# A minibinder against a PemK/MazF family toxin

The target is a type II toxin-antitoxin system PemK/MazF family toxin from an Actinomycetes bacterium.

Target sequence: MKRGEIWIAAGGMYAGKPRPVVIIQDDAFAELDSLTFFPLTTHDLNISALRVPIDVSTSTGASVTSFVEVDKISTLHRRQFSRKIGAVSTRDMRKIERAMLAFLGIGSPR

Starting binder sequence: MSEEEMKKALKFLEKVKKAAEDAEKGKGKEKLAENEEVDRVMISVITGALHLALMIYKETGDKKKKREHMKAIGKLLLAHIEAREEREAKQ

The predicted pose of the binder on its target:
């Protein structure tokens, strides 16, 4: 599993329902048994600065808009990630970074 | 979260705070975005730090410490982004 990859994961506070997630953690945290991720949703009821739209390529080549839930960052044990379904582009990763700044109170006009 | 995990998390966040302080002083800022491999490491460190800060808050309820952690993480992320944009502007 590599940073920027989109995987299906289940368990923890997400009630065991399989959900797509973006892997954020790389080998720098290899000593931990868990991977850090942002959850994704296709039907965000609240479009906000903390819901970052990204395009996820499907296995058929079609693109699906998903929203990265920046404020719901979490970890799961490595065994709870079942399969890769895509990856975040460099452009979309930069959108995620900017949303993280907003979440952290940095880089906005006040 | 176990006591061992809490101790490791707090130690990691102190390292992030020190790195953020150094970056504010301009020390080694260009090294925060030397290449694409460093970009990946920096984002992983920042997102990991954010997650740990939120878990510590969930465990302790300490709003002041949460704000201190968030501020440090935000400063480091900003320094990284600025360094990366400077590198890319020279390309």
């Amino acid at each position: 599993m590599k940073r920027g990859e989109i995987w299906i994961a289940a368990g923890g506070m997400y009630a065991g329902k399989p959900r797509p997630v973006v892997i954020i953690q790389d080998d720098a945290f290899a000593e931990l048994d868990s991977l850090t991720f942002f959850p994704l949703t296709t039907h965000d009821l609240n479009i906000s600065a903390l819901r970052v739209p990204i395009d996820v390529s499907t296995s058929t080549g079609a693109s699906v808009t998903s929203f990265v839930e920046v404020d719901k960052i979490s970890t799961l044990h490595r065994r709870q990630f079942s399969r890769k379904i895509g990856a975040v582009s460099t452009r979309d990763m930069r959108k995620i970074e900017r949303a993280m700044l907003a979440f952290l109170g940095i880089g906005s006009p006040r | 979260m176990s006591e061992e995990e809490m101790k490791k998390a707090l130690k990691f966040l102190e390292k992030v705070k020190k790195a953020a302080e150094d970056a504010e002083k301009g020390k080694g800022k260009e090294k925060l975005a030397e290449n694409e491999e460093v970009d990946r490491v920096m984002i992983s460190v920042i997102t990991g730090a954010l997650h740990l800060a939120l878990m510590i808050y969930k465990e302790t309820g300490d709003k002041k410490k949460k704000r201190e952690h968030m501020k440090a993480i935000g400063k480091l992320l900003l320094a990284h982004i600025e360094a990366r944009e400077e590198r890319e502007a020279k390309q």

Every structure and outcome described here is a computed prediction, and none comes from measurement.

## Helix 4 beside target L104

The first mutant carries G74P in binder helix 4, where the glycine only grazes target L101, L104 and I106. It ranks far lower than the starting design and is dropped. No reliable bound arrangement emerges, probably because proline lacks the backbone NH needed within a helix and distorts this one.

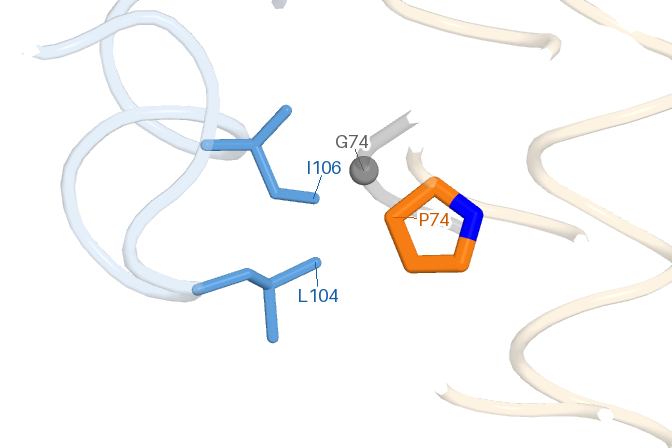
G74P near target L104 and I106, with the old side chain in gray, the new one in orange and target residues in blue. The close-ups each come from a single predicted structure, whose polar contacts are dashed; only those that persist from model to model count as bonds in the text.

## Helix 3 beside target T75 and D26

M55E changes a helix 3 methionine that lightly brushes target T75. Predicted affinity increases, and this becomes the best design so far. E55 forms a hydrogen bond with target T75. Elsewhere, binder K58 gains a hydrogen bond to the backbone of T75, and binder T47 trades packing against target I24 for a hydrogen bond to the backbone of target D26. A carboxylate likely suits the T75 hydroxyl better than methionine does, though the other shifts may contribute.

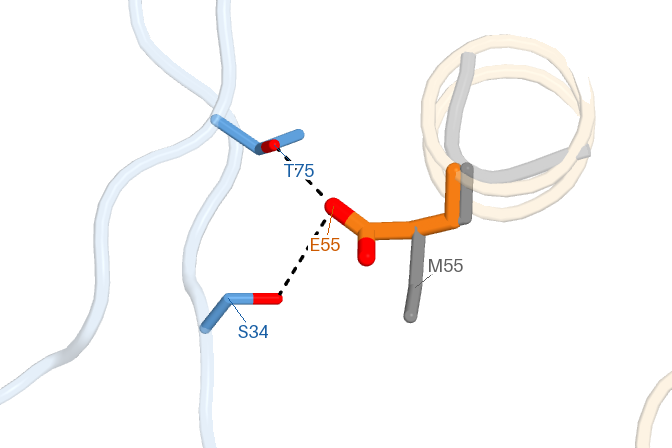
M55E beside target S34 and T75, with the old binder laid onto the new pose.

E55V puts valine in place of the glutamate that bonds to target T75. The mutant ranks lower, so E55 stays. Valine makes no lasting contact with the target, which suggests that this position needs both reach and a polar tip.

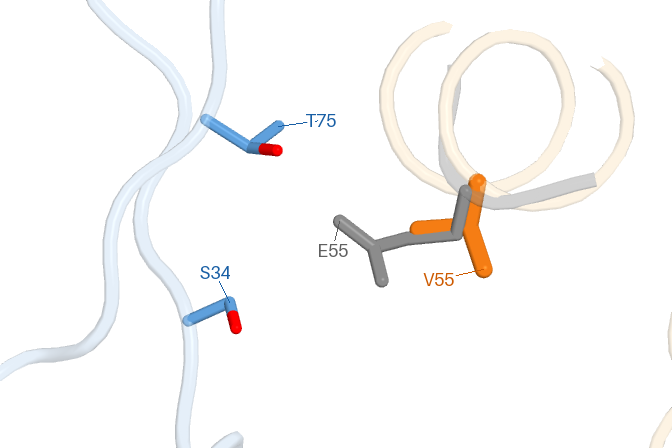
E55V with target S34 and T75.

T47S removes a methyl group from the threonine that bonds to the backbone of target D26. Predicted affinity is about the same, and T47 is retained. Serine keeps the hydrogen bond and lies against D26, so the shared hydroxyl seems to be what counts in this design.

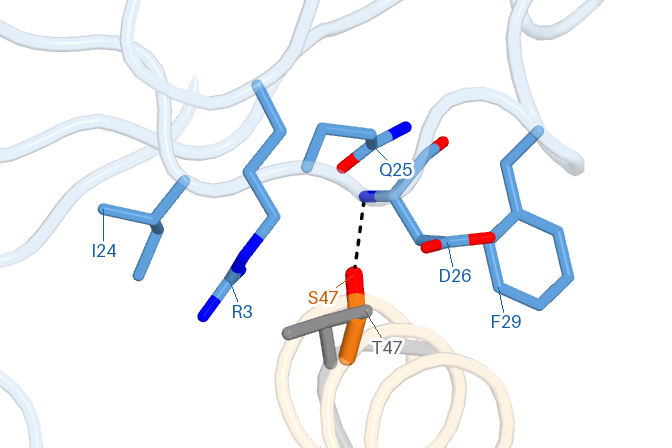
T47S among target R3, I24, Q25, D26 and F29.

## Contacts along both helices

The next mutant combines L50M, M70V and E88F. Binder L50 rests against target I73, M70 meets target L104, and E88 forms a salt bridge with target R94. The combination is far inferior by the score and is set aside. It yields no dependable model of the complex. Reshaped hydrophobic contacts or the missing charge could be responsible, but their effects cannot be separated.

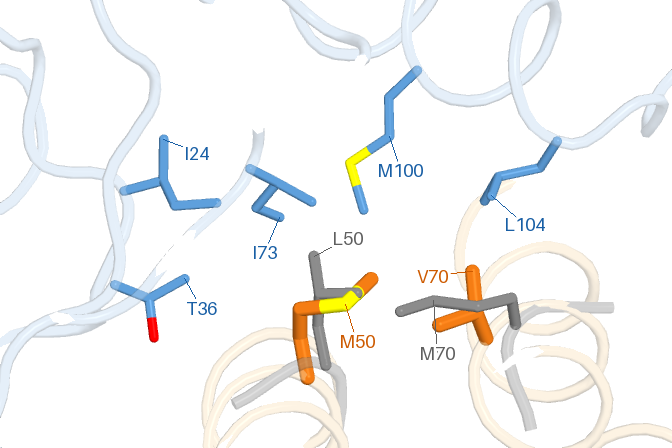
L50M and M70V with target I24, T36, I73, M100 and L104.

H51S shortens a helix 3 histidine that, in the best design so far, nestles against target Q25, L32 and S34 and hydrogen-bonds to S34. The change is predicted to weaken binding greatly, and H51 stays. The binder can no longer be placed with confidence. Although serine can form hydrogen bonds, it is probably too small to fill the space of the ring or reach its partners.

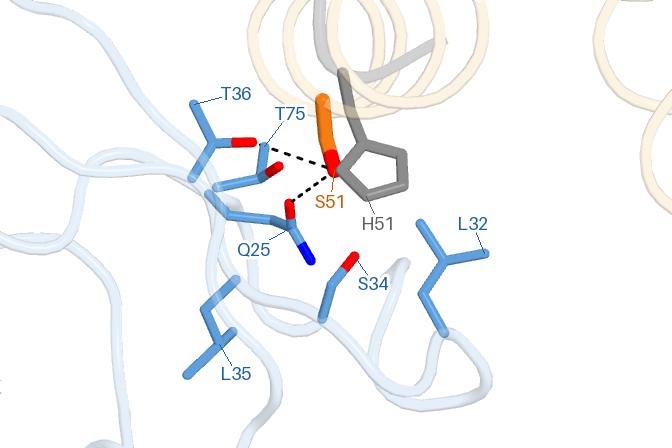
H51S with target Q25, L32, S34, T36 and T75.

S44T, L54F and E88A come together. Binder S44 touches target D26 and F29, L54 lies across target I73, S74 and T75, and E88 pairs with target R94. This mutant ranks far lower and is discarded. Its position on the target is uncertain. A rigid phenyl ring may crowd the leucine's site, threonine adds a branch near the backbone, and alanine cannot form a salt bridge, but none is tested alone.

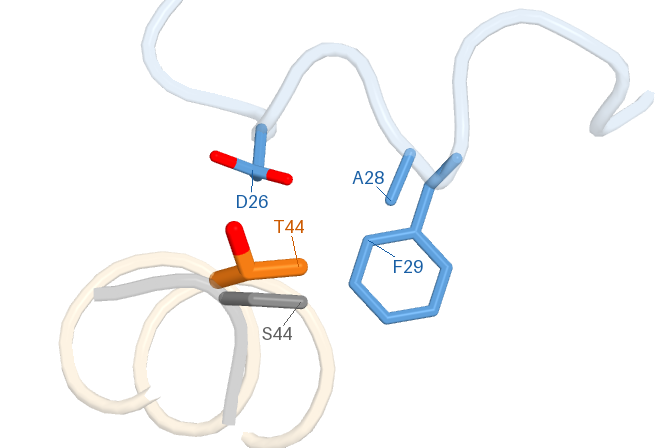
S44T near target D26, A28 and F29, with the mutant laid onto the earlier design's pose.

Another mutant carries L50T, L54K and R84N. Both binder leucines contact target I73, with L54 also covering S74 and T75. Binder R84 forms a salt bridge with target E97 while lying against the like-charged target R94. Predicted affinity decreases sharply, and none of the changes is kept. No convincing complex forms. Polar groups facing I73 are a plausible cause, as is the loss of the arginine's pairing with E97.

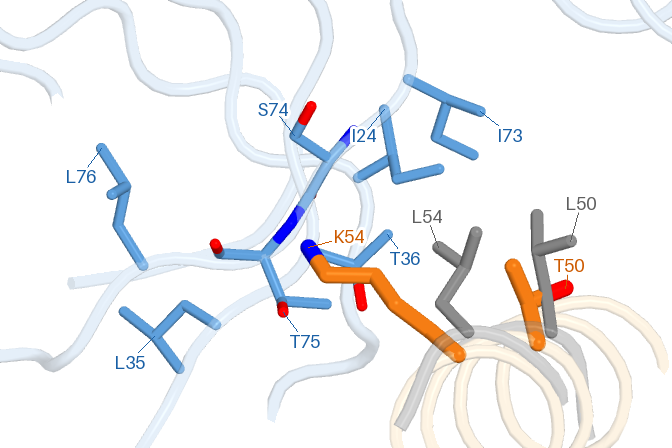
L50T and L54K near target I24, T36, I73, S74 and T75, superimposed on the earlier design's pose.

## Helix 3 from target T75 to F29

E55H exchanges the glutamate bonded to target T75 for histidine. Predicted affinity is much lower, so glutamate remains. The model gives no trustworthy placement. Since methionine, valine and histidine all rank below glutamate, the position seems to favor a flexible, negatively charged acceptor over polarity or length alone.

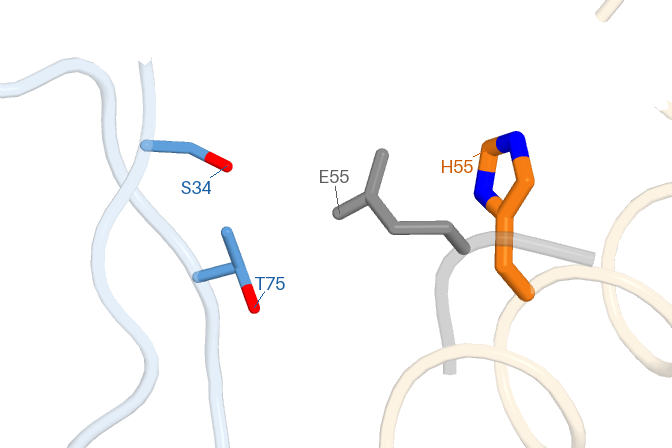
E55H next to target S34 and T75.

T47D introduces aspartate where binder T47 hydrogen-bonds to the backbone of target D26. It ranks far lower and is not carried forward. The binding geometry is unresolved. Aspartate lacks threonine's hydroxyl donor and would bring a negative charge close to D26, either of which could account for the result.

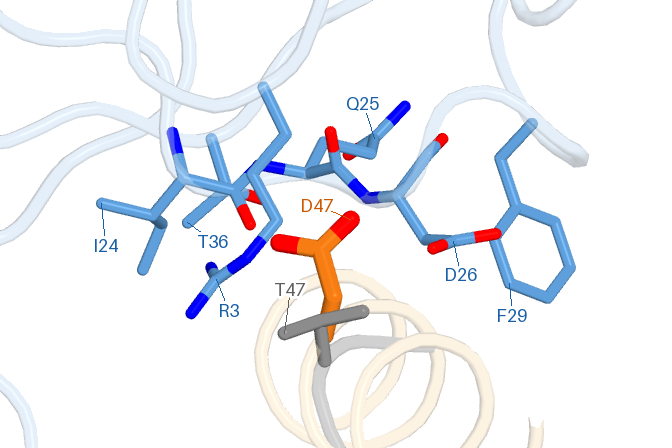
T47D near target R3, I24, D26 and F29, with the mutant laid onto the earlier design's pose.

G48L adds a side chain where the binder's glycine only skims target F29. This change is predicted to strengthen binding and joins E55 in the best design so far. L48 now packs against F29. Covering the aromatic ring with a nonpolar group is the likely benefit, and leucine also favors a helix more than glycine does.

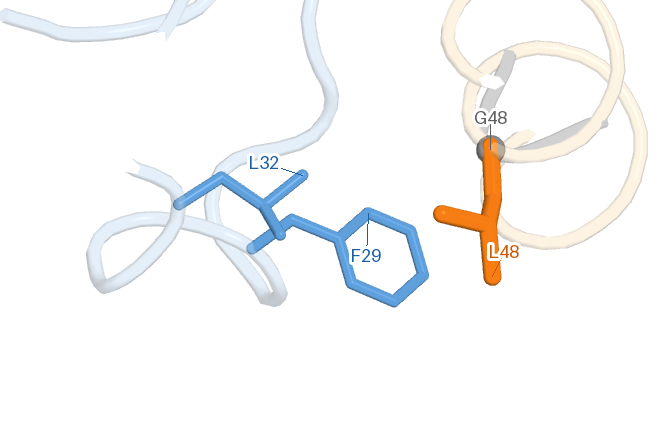
G48L with target F29 and L32.

L54M replaces the leucine spanning target I73, S74 and T75. The mutant is far inferior by the score, and L54 stays. Methionine keeps only the contact with I73, while binder T47 gains a hydrogen bond to the backbone of target I24 and packs against target Q25. Leucine's branched shape appears to matter here, since another hydrophobic residue of similar size does not stand in for it.

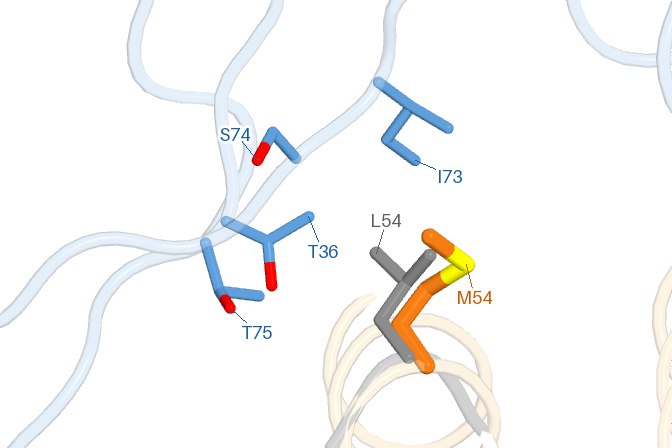
L54M with target T36, I73, S74 and T75.

## The target's D26 loop and the helix bearing R98

T47R, E85Y and E88Y are made together. In the design containing L48, binder T47 has only glancing contact with target R3, I24, D26 and F29. Binder E85 and E88 form salt bridges with target R98 and R94, respectively. Predicted affinity decreases greatly, and all three changes are dropped. No credible pose is found. A long positive side chain near target R3 may be repelled, and the tyrosines give up charge pairing, so the cause could lie on either helix.

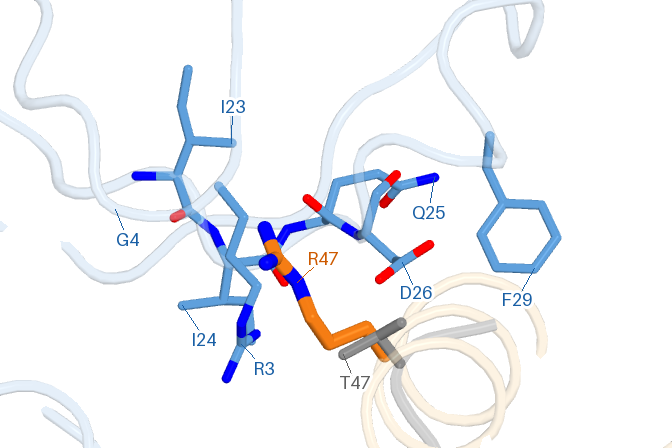
T47R near target R3, I24, D26 and F29, superimposed on the earlier design's pose.

S44A removes the hydroxyl from a serine that hydrogen-bonds to target D26 and touches both D26 and F29. The ranking is essentially unchanged, and S44 is retained. Alanine still rests against D26, which suggests that the hydrogen bond adds little, perhaps because water serves the aspartate just as well.

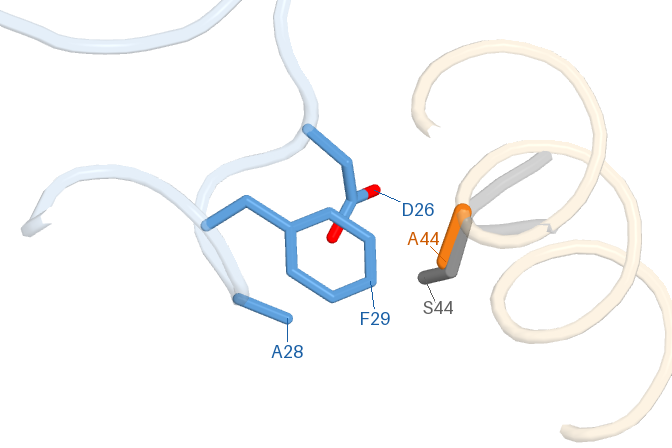
S44A with target D26, A28 and F29.

T47S is now tried in the design containing L48, where the threonine sits loosely by target R3, I24, D26 and F29. It ranks higher and becomes the best design so far. S47 packs against target D26 and hydrogen-bonds to its backbone, and binder E55 gains a hydrogen bond to target S34. The same change was neutral when threonine already made the backbone bond. Here serine probably helps by restoring it, so the value of a change can depend on its neighbors.

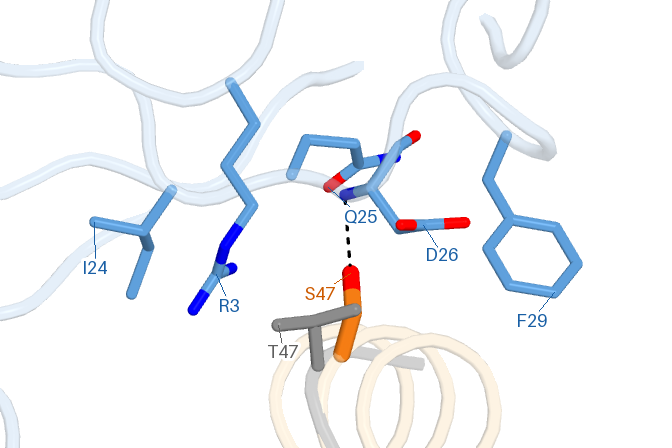
T47S beside target R3, I24, Q25, D26 and F29.

S44A is repeated with S47 in place, where binder S44 bonds to target D26 and leans on target F29. Predicted affinity holds about level, leaving the best design so far as it is. Alanine keeps the F29 contact, and the hydroxyl again looks dispensable.

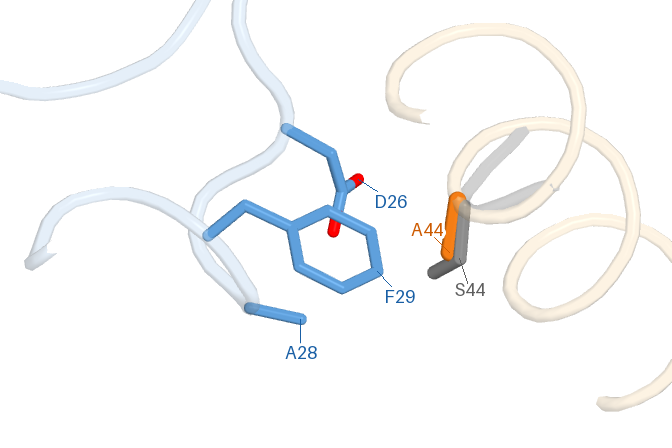
S44A beside target D26, A28 and F29.

The next mutant combines S47T, K75Q and E85Q. Binder S47 bonds to the backbone of target D26, K75 just brushes target I106, and E85 pairs with target R98. It ranks much lower and is set aside. T47 makes only faint contact with target R3, I24 and D26, Q85 scarcely reaches R98, and Q75 remains marginal at I106. Binder E55 also loses its bond to target S34. Reversing T47S probably explains part of the drop, and the lost salt bridge may add to it.

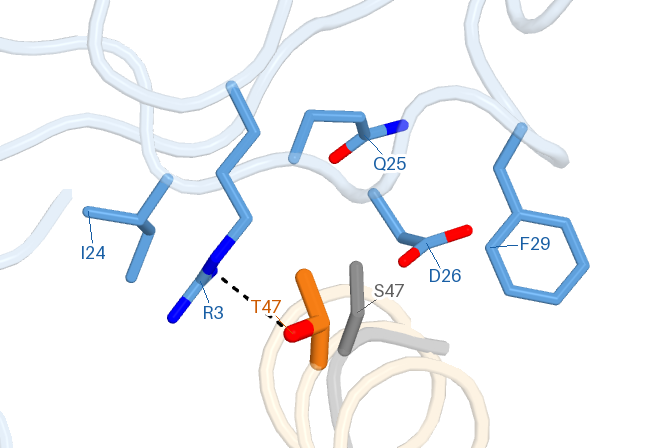
S47T with target R3, I24, Q25, D26 and F29.

## Around target F29, I73 and L101

S44E, L48G and L54V all fall in helix 3. Binder S44 bonds to target D26, both S44 and L48 touch target F29, and L54 covers target I73, S74 and T75. Together the changes are predicted to weaken binding severely, and none is kept. The binder has no well-defined position on the target. Repulsion from D26, an uncovered F29 and valine's shorter reach are all possible contributors.

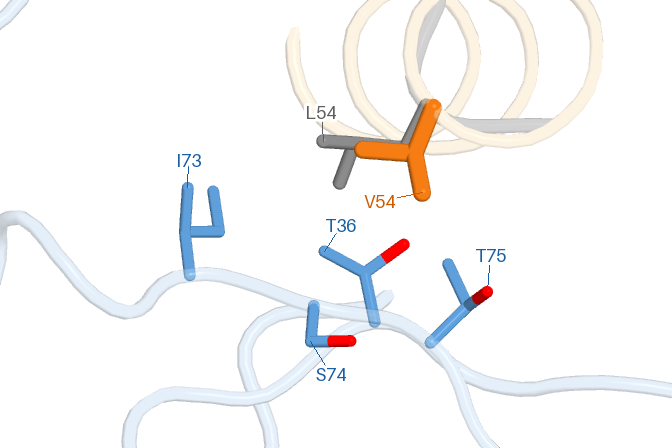
L54V near target T36, I73, S74 and T75, with the mutant laid onto the earlier design's pose.

S44A, K63R and L78K make up the next mutant. Binder S44 bonds to target D26 and touches F29, K63 has no persistent target contact, and L78 lies against target L101 and I106. Predicted affinity is higher, and all three changes are carried forward. A44 only grazes D26 and F29, R63 makes no steady contact, and K78 keeps the packing with L101 but not I106, presumably through its aliphatic stem. These contacts do not explain the gain. S44A alone is neutral, and neither of the other changes is isolated.

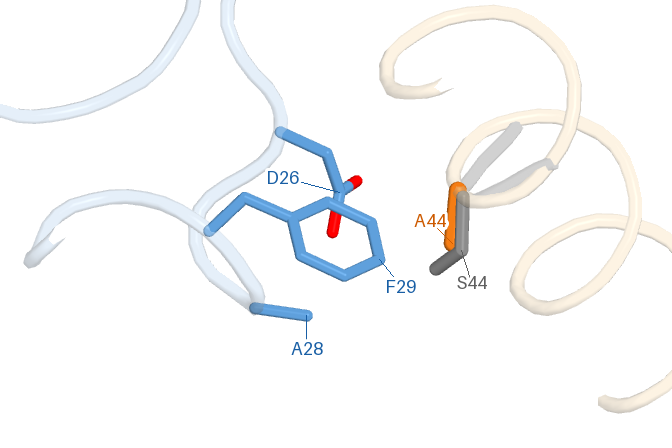
S44A near target D26, A28 and F29.

## The whole interface

The best design overall carries S44A, T47S, G48L, M55E, K63R and L78K. It ranks far higher than the starting design, and its interface is predicted with confidence.

Final binder sequence: MSEEEMKKALKFLEKVKKAAEDAEKGKGKEKLAENEEVDRVMIAVISLALHLALEIYKETGDRKKKREHMKAIGKLLKAHIEAREEREAKQ

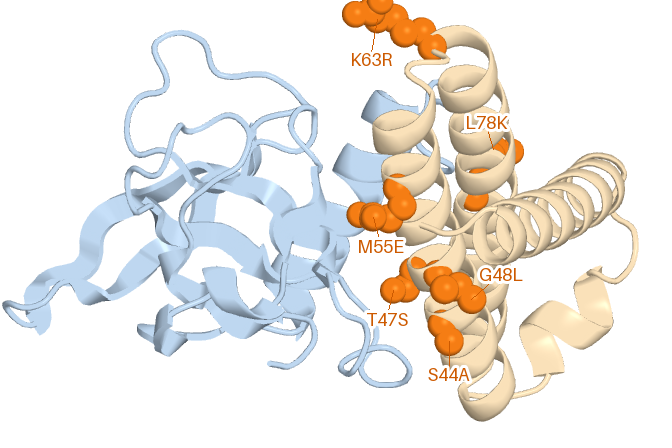
The final complex, with the target in pale blue, the binder in pale orange and side chains that differ from the start as orange spheres.

On binder helix 3, the predictions favor a small hydroxyl side chain at 47 for the backbone of target D26, leucine at 48 over target F29, and histidine at 51 against target L32 and S34. They also favor leucine at 54 across target I73 to T75, and glutamate at 55 for target S34 and T75. Position 44 accepts serine or alanine. Binder I43, L50 and K58 contact target R3, I73 and T75, respectively, though none is tested alone.

On helix 4, the favored design presents nonpolar surface from M70, L77, I81 and the stem of K78 to target M100, L101 and L104. Binder R84, E85 and E88 supply opposite charges for target E97, R98 and R94. Support for these salt bridges is less direct, because they are altered only alongside other changes.

The predictions argue against proline at binder position 74, aspartate at 47, shrinking H51 to serine, and valine or histidine at 55. They also disfavor replacing L54, even with a residue as similar as methionine.